# Editing a minibinder against a DUF6197 family protein

The target was a DUF6197 family protein from Streptomyces.

Target sequence: MNHTPQVLRDAASLINEHGLYTGEQFVGPDGSYDLVAAIYQAGARILPGAFRTDAAAAIAFIKGCKRAMDAIRAFYTTLQAAYPEAHDDDEVIDTVSVWAEKGDWGPDQQPPTTSEIIGRLLRAAEALETQDSTTLAA

Starting minibinder sequence: SEEEIMKKVTERLKALYKELSKEYELTEEEKEEFADNIKLLIEGRAKNVTKQDLEDLIEFIRN

Computed backbone of the complex, before any changes:
């Protein structure tokens, strides 16, 4: 079963419930989530304390979780037209995190609103399910 | 130096791998996934991973 659409929807719910965080580390002091951290928790169903204290550890946890990385890559594909090509998972994670902080690449960068991030997560999930329904119709 | 710090961290993570693998009676498949994650932590130069972080990871591996 493809978990990616549900991971993306669950990440949207986490951000809606707890707020978006774009500062240092992956979780804010108020319990708000970096976009990537929300996707990780949705996929892994855990959130190691390192997400508050050690970004290098958090990135390693994310890379070690297939469900999370698959969903992050799916979200990343919606950003590809606006960003330089990512060559590995580290750059994929960085692109998604930077987009959530600063918006589309370019001279007129505007940070997305929390609602825009949630909407994009939901649209990415729907697009994947539409693709899956087409293949199942055979 | 950072290299000396990473040597100590690596020794600690390897010791925790052995301790937790035994404590939680991990299967061979679970041990393999646990080891892969510890390798990523070391390669990423993570420095502040707690025993609880690794116990949480084991919970994920089992679900």
């Amino acid at each position: 079963m493809n978990h990616t659409p549900q991971v993306l929807r669950d990440a949207a719910s986490l951000i809606n419930e707890h707020g978006l965080y774009t500062g240092e580390q992956f979780v804010g002091p108020d319990g708000s989530y970096d976009l990537v951290a929300a996707i990780y928790q949705a996929g892994a169903r855990i959130l190691p304390g390192a997400f508050r204290t050690d970004a290098a550890a958090a990135i390693a946890f994310i890379k070690g979780c297939k469900r999370a990385m698959d969903a992050i890559r799916a979200f990343y594909t919606t950003l590809q037209a606006a960003y330089p090509e990512a060559h590995d998972d580290d750059e994929v994670i960085d692109t998604v995190s930077v987009w959530a902080e600063k918006g589309d690449w370019g001279p007129d960068q505007q940070p997305p609103t929390t609602s825009e991030i949630i909407g994009r997560l939901l649209r990415a999930a729907e697009a994947l399910e539409t693709q899956d329904s087409t293949t199942l119709a055979a | 130096s950072e290299e000396e710090i990473m040597k100590k961290v690596t020794e600690r993570l390897k010791a925790l791998y052995k301790e937790l693998s035994k404590e939680y009676e991990l299967t061979e498949e679970e041990k393999e996934e646990f080891a892969d994650n510890i390798k990523l932590l070391i390669e990423g130069r993570a420095k502040n991973v707690t025993k609880q972080d690794l116990e949480d990871l084991i919970e994920f591996i089992r679900n």

All structures and outcomes described here were computed, and none was measured by experiment.

## Helix 2 and its neighbours

The first variant carried L40N, in helix 2 of the binder, where the leucine lay against the target's K63. Against the starting design, which served as the current lead, it lost heavily on predicted affinity. The variant could not be placed reliably on the target. Asparagine is shorter and more polar than leucine, and was probably a poor partner for the hydrocarbon stem of the lysine.

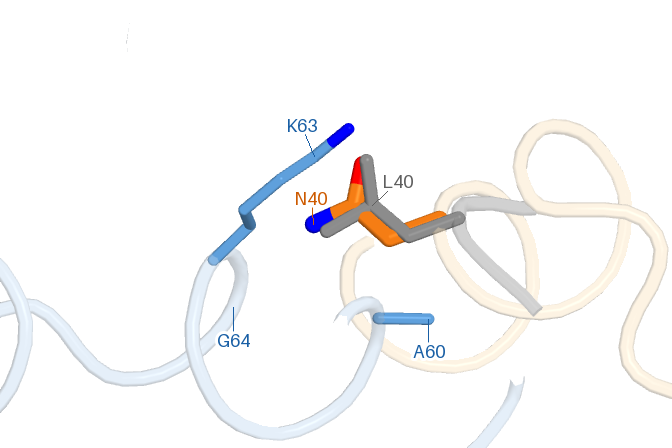
The binder's L40N edit, with the old side chain in gray, the new one in orange and target residues A60, K63 and G64 in blue. Each close-up shows one of several predicted models, with close polar atoms joined by dashes; the description keeps to bonds found in a majority of the models.

The next variant combined L41I and R45L. The binder's L41 rested on target residues A57, A60 and F61, while its R45, in the following loop, only grazed target A56. Modelled binding after these edits was far worse than that of the current lead, and no dependable complex emerged. Isoleucine branches closer to the backbone than leucine and may have fitted this surface badly, but the loss of a charged loop residue could also have been responsible.

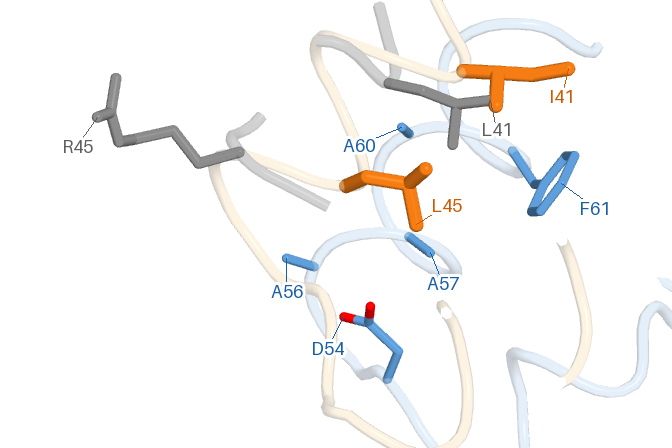
L41I and R45L, with the variant overlaid on the earlier design's pose, beside target residues D54, A56, A57, A60 and F61.

N48S and D53E altered two polar contacts. The binder's loop residue N48 lay against target D54 and made a backbone hydrogen bond to it. In helix 3, binder D53 touched target P48 and F61 and hydrogen-bonded to the backbone of target G49 and A50. Once both edits were made, the binder was predicted to grip more loosely than the current lead did. Its placement was uncertain. Hydrogen bonds to a backbone demand a precise reach, which the longer glutamate may have overshot, although the serine's share was unknown.

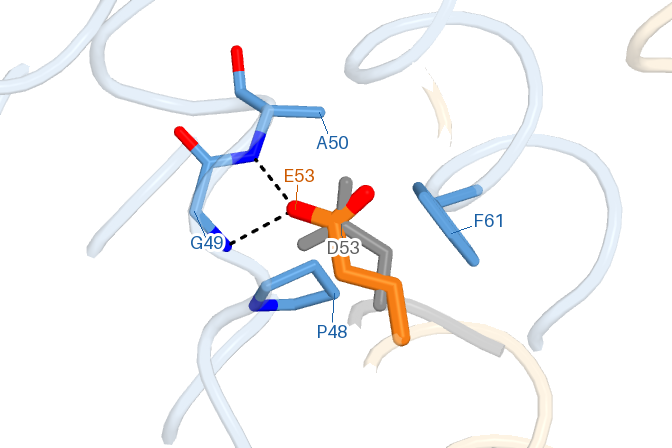
D53E beside target residues P48, G49, A50 and F61.

L41V shortened the binder leucine that covered target A57, A60 and F61, and the accompanying E59D shortened a helix 3 glutamate that just brushed target I46. The pair seemed to diminish predicted affinity sharply, leaving no trustworthy binding arrangement. Since the leucine had much the larger role at the interface, lost packing at binder position 41 was the likelier cause.

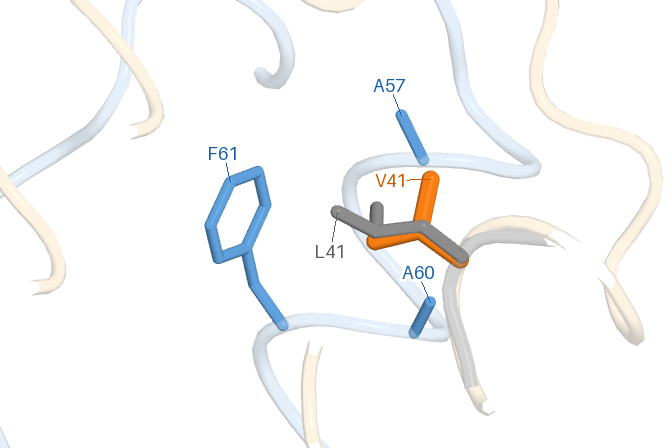
L41V beside target residues A57, A60 and F61.

Another variant joined L40I, at the binder leucine touching target K63, with E59Y, at the glutamate on the fringe of target I46. Against the current lead, it won on predicted affinity by a wide margin. Binder I40 kept the contact with target K63 and added target A60, while binder Y59 settled against target I46. Elsewhere, binder D53 gained contact with target A50 and binder D56 with target P48, though binder F60 lost touch with target I46. Both new side chains plausibly covered more nonpolar surface, but neither could be credited alone. Both were carried forward in the new current lead.

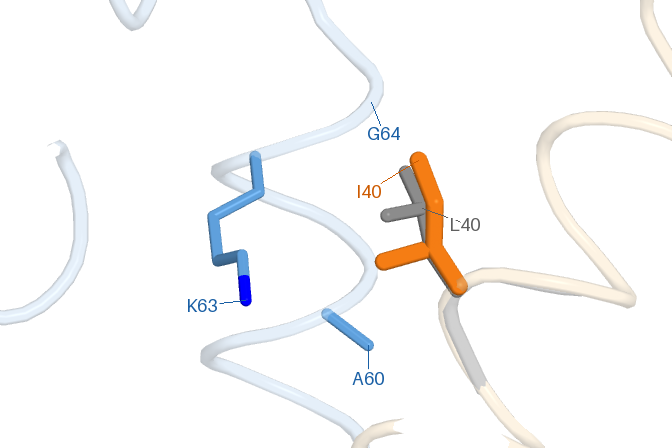
L40I beside target residues A60, K63 and G64.

I40Q and K47R came next. The binder's I40 contacted target A60 and K63, and its K47 made a backbone hydrogen bond to target D54. Computed binding after these edits was much worse than that of the current lead, with no reliable complex to inspect. Arginine preserves both the charge and the backbone of lysine, so suspicion fell mainly on the glutamine. Like the earlier asparagine, it put a polar amide at binder position 40.

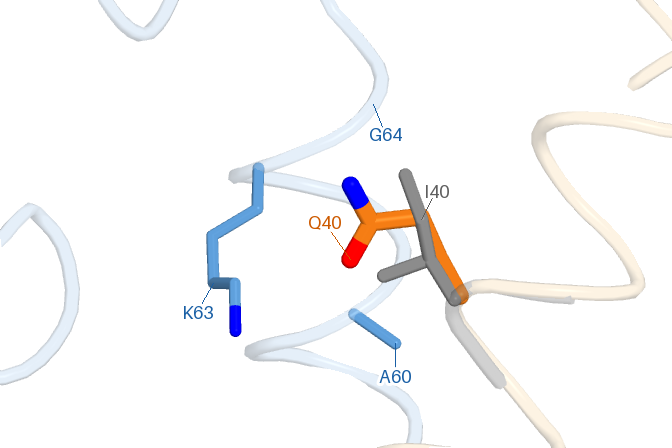
I40Q beside target residues A60, K63 and G64.

N37S changed a helix 2 asparagine that sat against target G64. It was paired with N63Q at the binder's C terminus, which scarcely reached target R45 and R67. With these edits, the binder was expected to hold the target far more loosely than the current lead did. No clear placement was found. Glycine lets a neighbour approach the backbone closely, and serine may have been too short to make that approach, although the two edits were not separated.

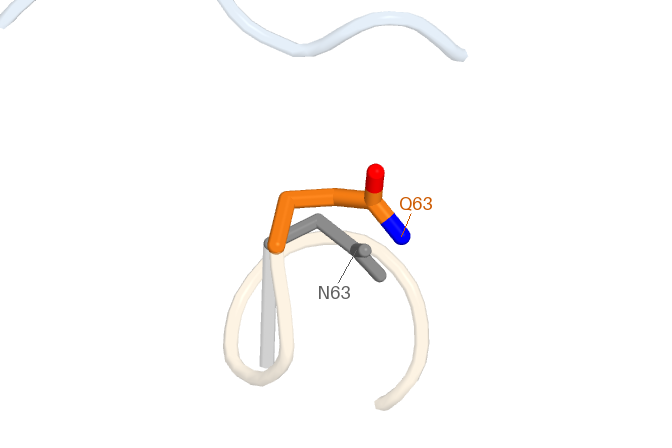
N63Q in the binder, with no target residue near enough to be drawn.

L41F, made alone, put an aromatic ring where the binder's leucine met target A57, A60 and F61. The edit seemed to diminish modelled affinity greatly, and the variant had no convincing position on the target. Hydrophobicity was evidently not enough here. A shallow surface formed by two alanines and a phenylalanine probably could not accommodate the larger, rigid ring without disturbing the surrounding fit.

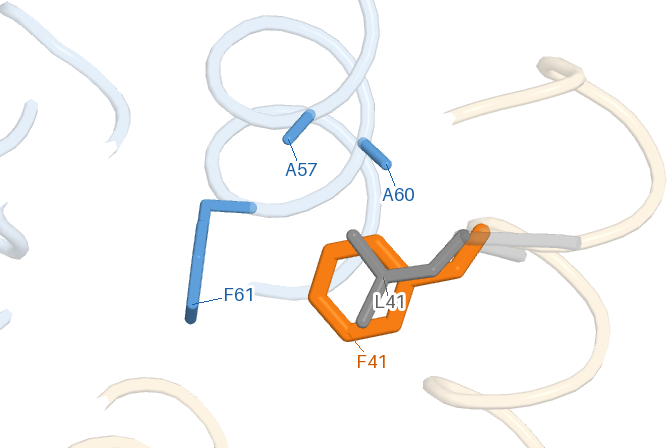
L41F beside target residues A57, A60 and F61.

A46L and N48Y enlarged two residues in the binder's loop. Its A46 nestled against target A56 and A57, and its N48 both touched target D54 and formed a backbone hydrogen bond with it. Against the current lead, this variant lost badly on predicted affinity. Its contacts could not be established. The loop ran close to the target, so either bulky replacement might have pushed it away.

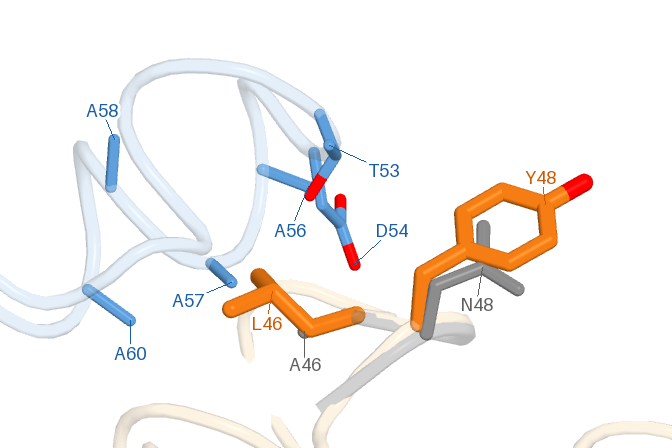
A46L and N48Y, with the variant overlaid on the earlier design's pose, near target residues including D54, A56 and A57.

## Helix 3 and the patch around target G64

F60R replaced a helix 3 phenylalanine that leaned on target A44 and C65. Predicted binding after the edit was better than that of the current lead. The arginine retained both contacts, lay against target Y40 and hydrogen-bonded to it, and made further hydrogen bonds to the backbone of target F61 and G64. A long, flexible side chain may have followed this surface more easily than a rigid ring, though the comparison did not separate the value of its shape from that of its polar tip. F60R joined L40I and E59Y in the current lead.

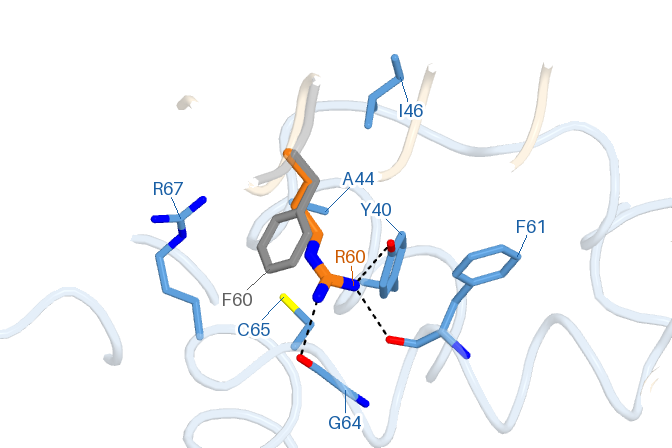
F60R among target residues including Y40, A44, F61, G64 and C65.

Y59K changed the adjacent binder tyrosine, which now rested on target R45 and I46. Once it was made, the binder was predicted to grip about as tightly as the current lead did. Lysine kept only the contact with target I46, presumably through its hydrocarbon stem, suggesting that an aromatic ring was dispensable here. The current lead kept its tyrosine.

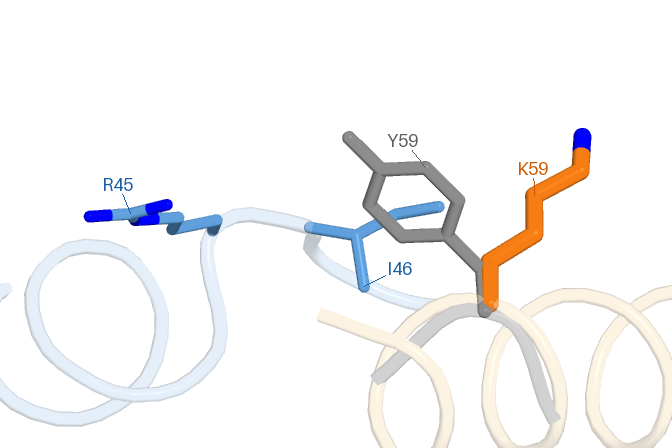
Y59K beside target residues R45 and I46.

N37K placed a long, charged side chain where the binder's asparagine met target G64. It seemed to diminish computed affinity severely, and no well-defined complex was obtained. The lysine may have crowded a close approach to the target backbone, or brought its charge too near binder R60, which contacted the same glycine. Together with the serine-containing variant, this suggested a preference for the size and neutral polarity of asparagine.

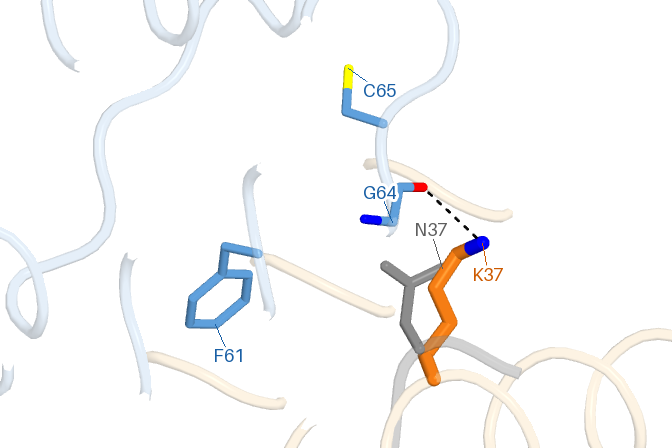
N37K beside target residues F61, G64 and C65.

## The loop, the rim and the central contacts

R45L and A46M both fell in the binder's loop, where R45 made only a glancing contact with target A56 and the small A46 fitted against target A56 and A57. Against the current lead, the variant lost by a large margin on predicted affinity. It could not be positioned with any certainty. Crowding at binder position 46 would explain both this result and the one involving A46L. However, R45L had also appeared in an earlier losing pair, so the binder's arginine may have mattered more than its light contact implied.

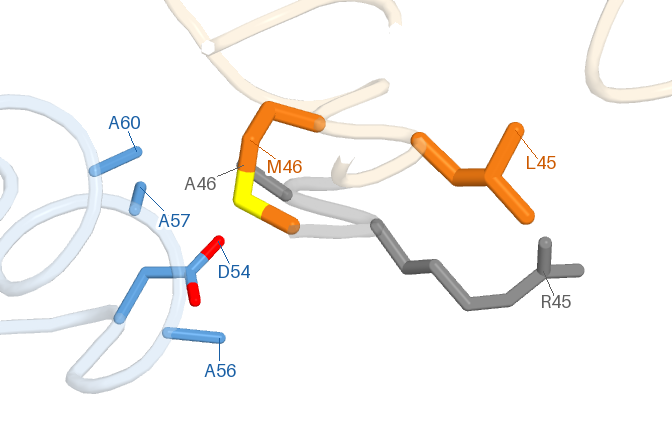
A46M and R45L beside target residues D54, A56, A57 and A60.

Y59F removed the hydroxyl from the binder tyrosine lying on target R45 and I46. Modelled binding afterwards was on par with that of the current lead. Phenylalanine preserved both contacts, so the hydroxyl apparently contributed little. What tyrosine, lysine and phenylalanine shared was contact with target I46. The edit was not adopted.

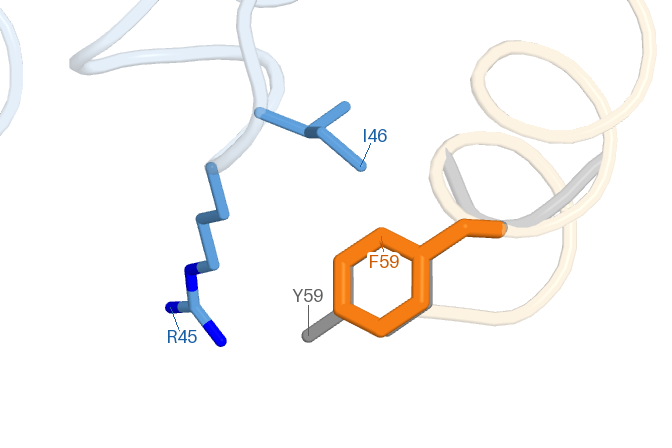
Y59F beside target residues R45 and I46.

N63E introduced an acidic side chain at the binder's terminal residue, which only skimmed target R45 and R67. With this edit, the binder was expected to hold on about as firmly as the current lead did. The glutamate came to lie against target R45, but the pairing of opposite charges brought no clear benefit, perhaps because water screened them at this edge. The asparagine was retained.

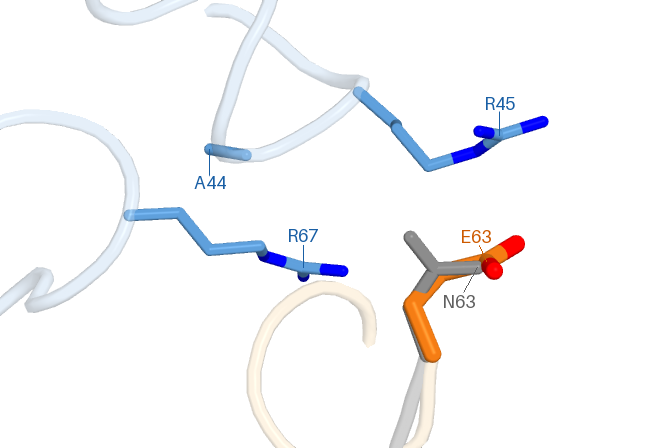
N63E near target residues A44, R45 and R67.

L41Y substituted tyrosine for the binder leucine spanning target A57, A60 and F61. The edit seemed to diminish predicted affinity drastically. Tyrosine still touched target A60 and F61 but lost target A57. Although binder V49 gained contact with target F61, binder L57 lost it, binder A46 left target A56, and the backbone hydrogen bond from binder K47 to target D54 disappeared. These scattered changes suggested that the ring had shifted the binder on the target. Every variant that replaced this leucine, whether with valine, isoleucine or an aromatic residue, had fared much worse, pointing to a requirement for its shape.

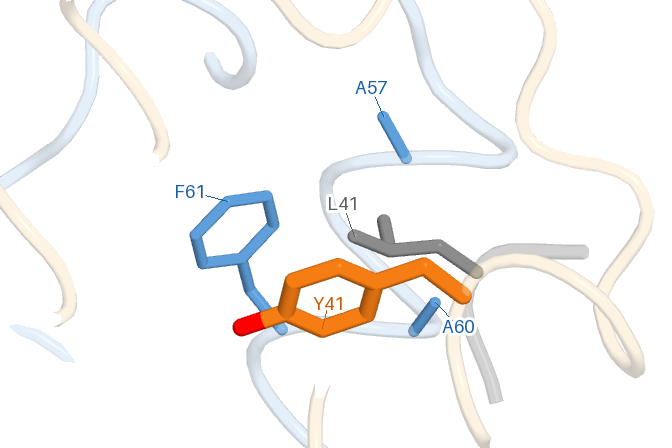
L41Y beside target residues A57, A60 and F61.

N63Y put a ring at the binder's terminus, in place of the asparagine that lightly brushed target R45 and R67. Against the current lead, the variant tied on predicted affinity and was not carried forward. The tyrosine found no lasting contact with the target, consistent with a position that contributed little. The backbone hydrogen bond between binder K47 and target D54 was also absent, so that bond appeared not to be essential by itself.

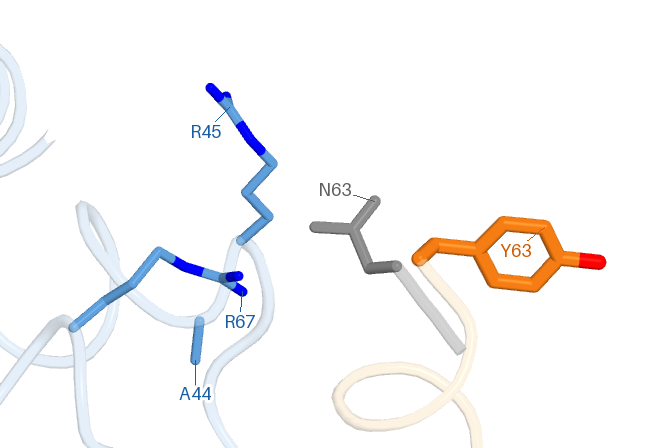
N63Y near target residues A44, R45 and R67.

D56S trimmed a helix 3 aspartate that lay against target I46 and P48. Computed binding after the edit was about level with that of the current lead. Serine maintained both contacts, which suggested that a small side chain sufficed and that these nonpolar partners had little use for a negative charge. The aspartate stayed in the current lead.

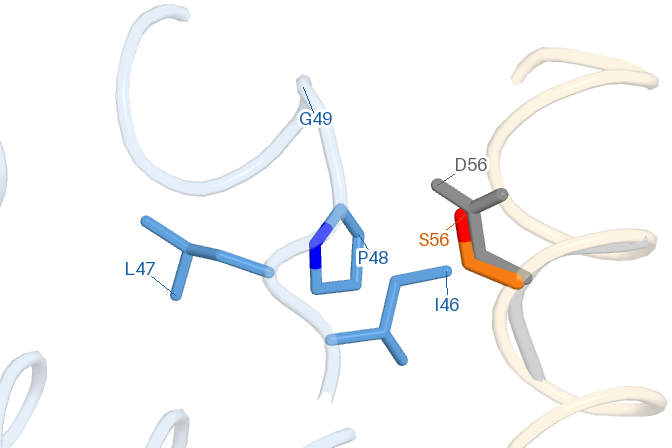
D56S beside target residues I46, L47, P48 and G49.

R60M replaced the binder arginine that touched target Y40, A44 and C65 and hydrogen-bonded to target Y40 and the backbone of target F61 and G64. Once this edit was made, the binder was predicted to grip roughly as tightly as the current lead did, and the arginine was kept. Methionine contacted only target A44 and C65, and binder A46 lost its contact with target A56. The tie argued against the hydrogen bonds being necessary. Methionine touched the same residues as the earlier phenylalanine, so contacts alone did not explain the result. The flexible, unbranched chain it shares with arginine was a plausible reason.

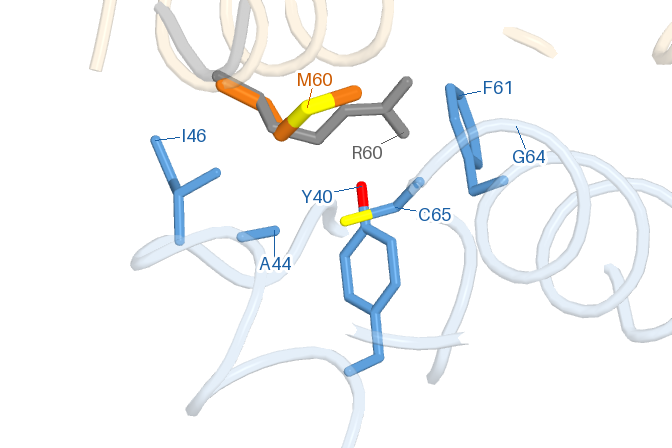
R60M among target residues including Y40, A44, F61, G64 and C65.

## The interface as a whole

The best design carried L40I, E59Y and F60R. Its predicted binding was far better than that of the starting design, and its interface was modelled with confidence.

Final minibinder sequence: SEEEIMKKVTERLKALYKELSKEYELTEEEKEEFADNIKILIEGRAKNVTKQDLEDLIYRIRN

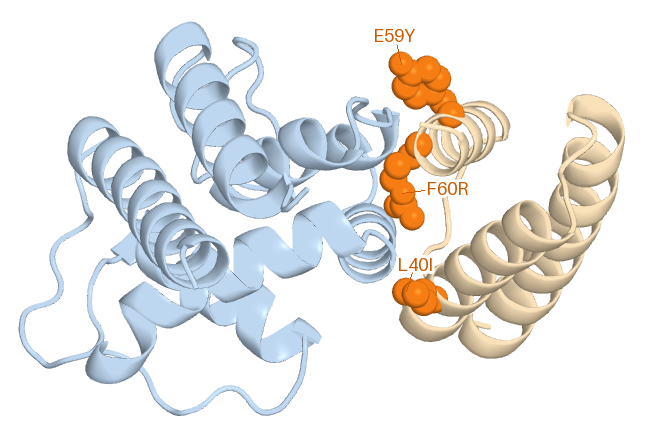
The whole final complex, with the target in pale blue, the binder in pale orange and the side chains changed by L40I, E59Y and F60R as orange spheres.

The predictions favored a close fit to the target helix bearing A57, A60, F61, K63 and G64. On the binder, that meant leucine at position 41, a nonpolar residue such as isoleucine at 40 and asparagine at 37, with L57 also resting on target F61. They favored leaving the binder's loop intact, with a small alanine at 46 and N48 against target D54, and keeping binder D53 within reach of the backbone of target G49 and A50. The evidence for the loop and for binder D53 came only from paired edits.

Along the binder's helix 3, the predictions favored a long, flexible arginine or methionine at position 60, against target A44 and C65. Binder position 59 accepted tyrosine, phenylalanine or lysine, each able to cover target I46, and positions 56 and 63 tolerated the edits tried there singly. The binder changes to avoid, on these predictions, were polar amides at 40, a different size or branching at 41, serine or lysine at 37, and added bulk in the loop.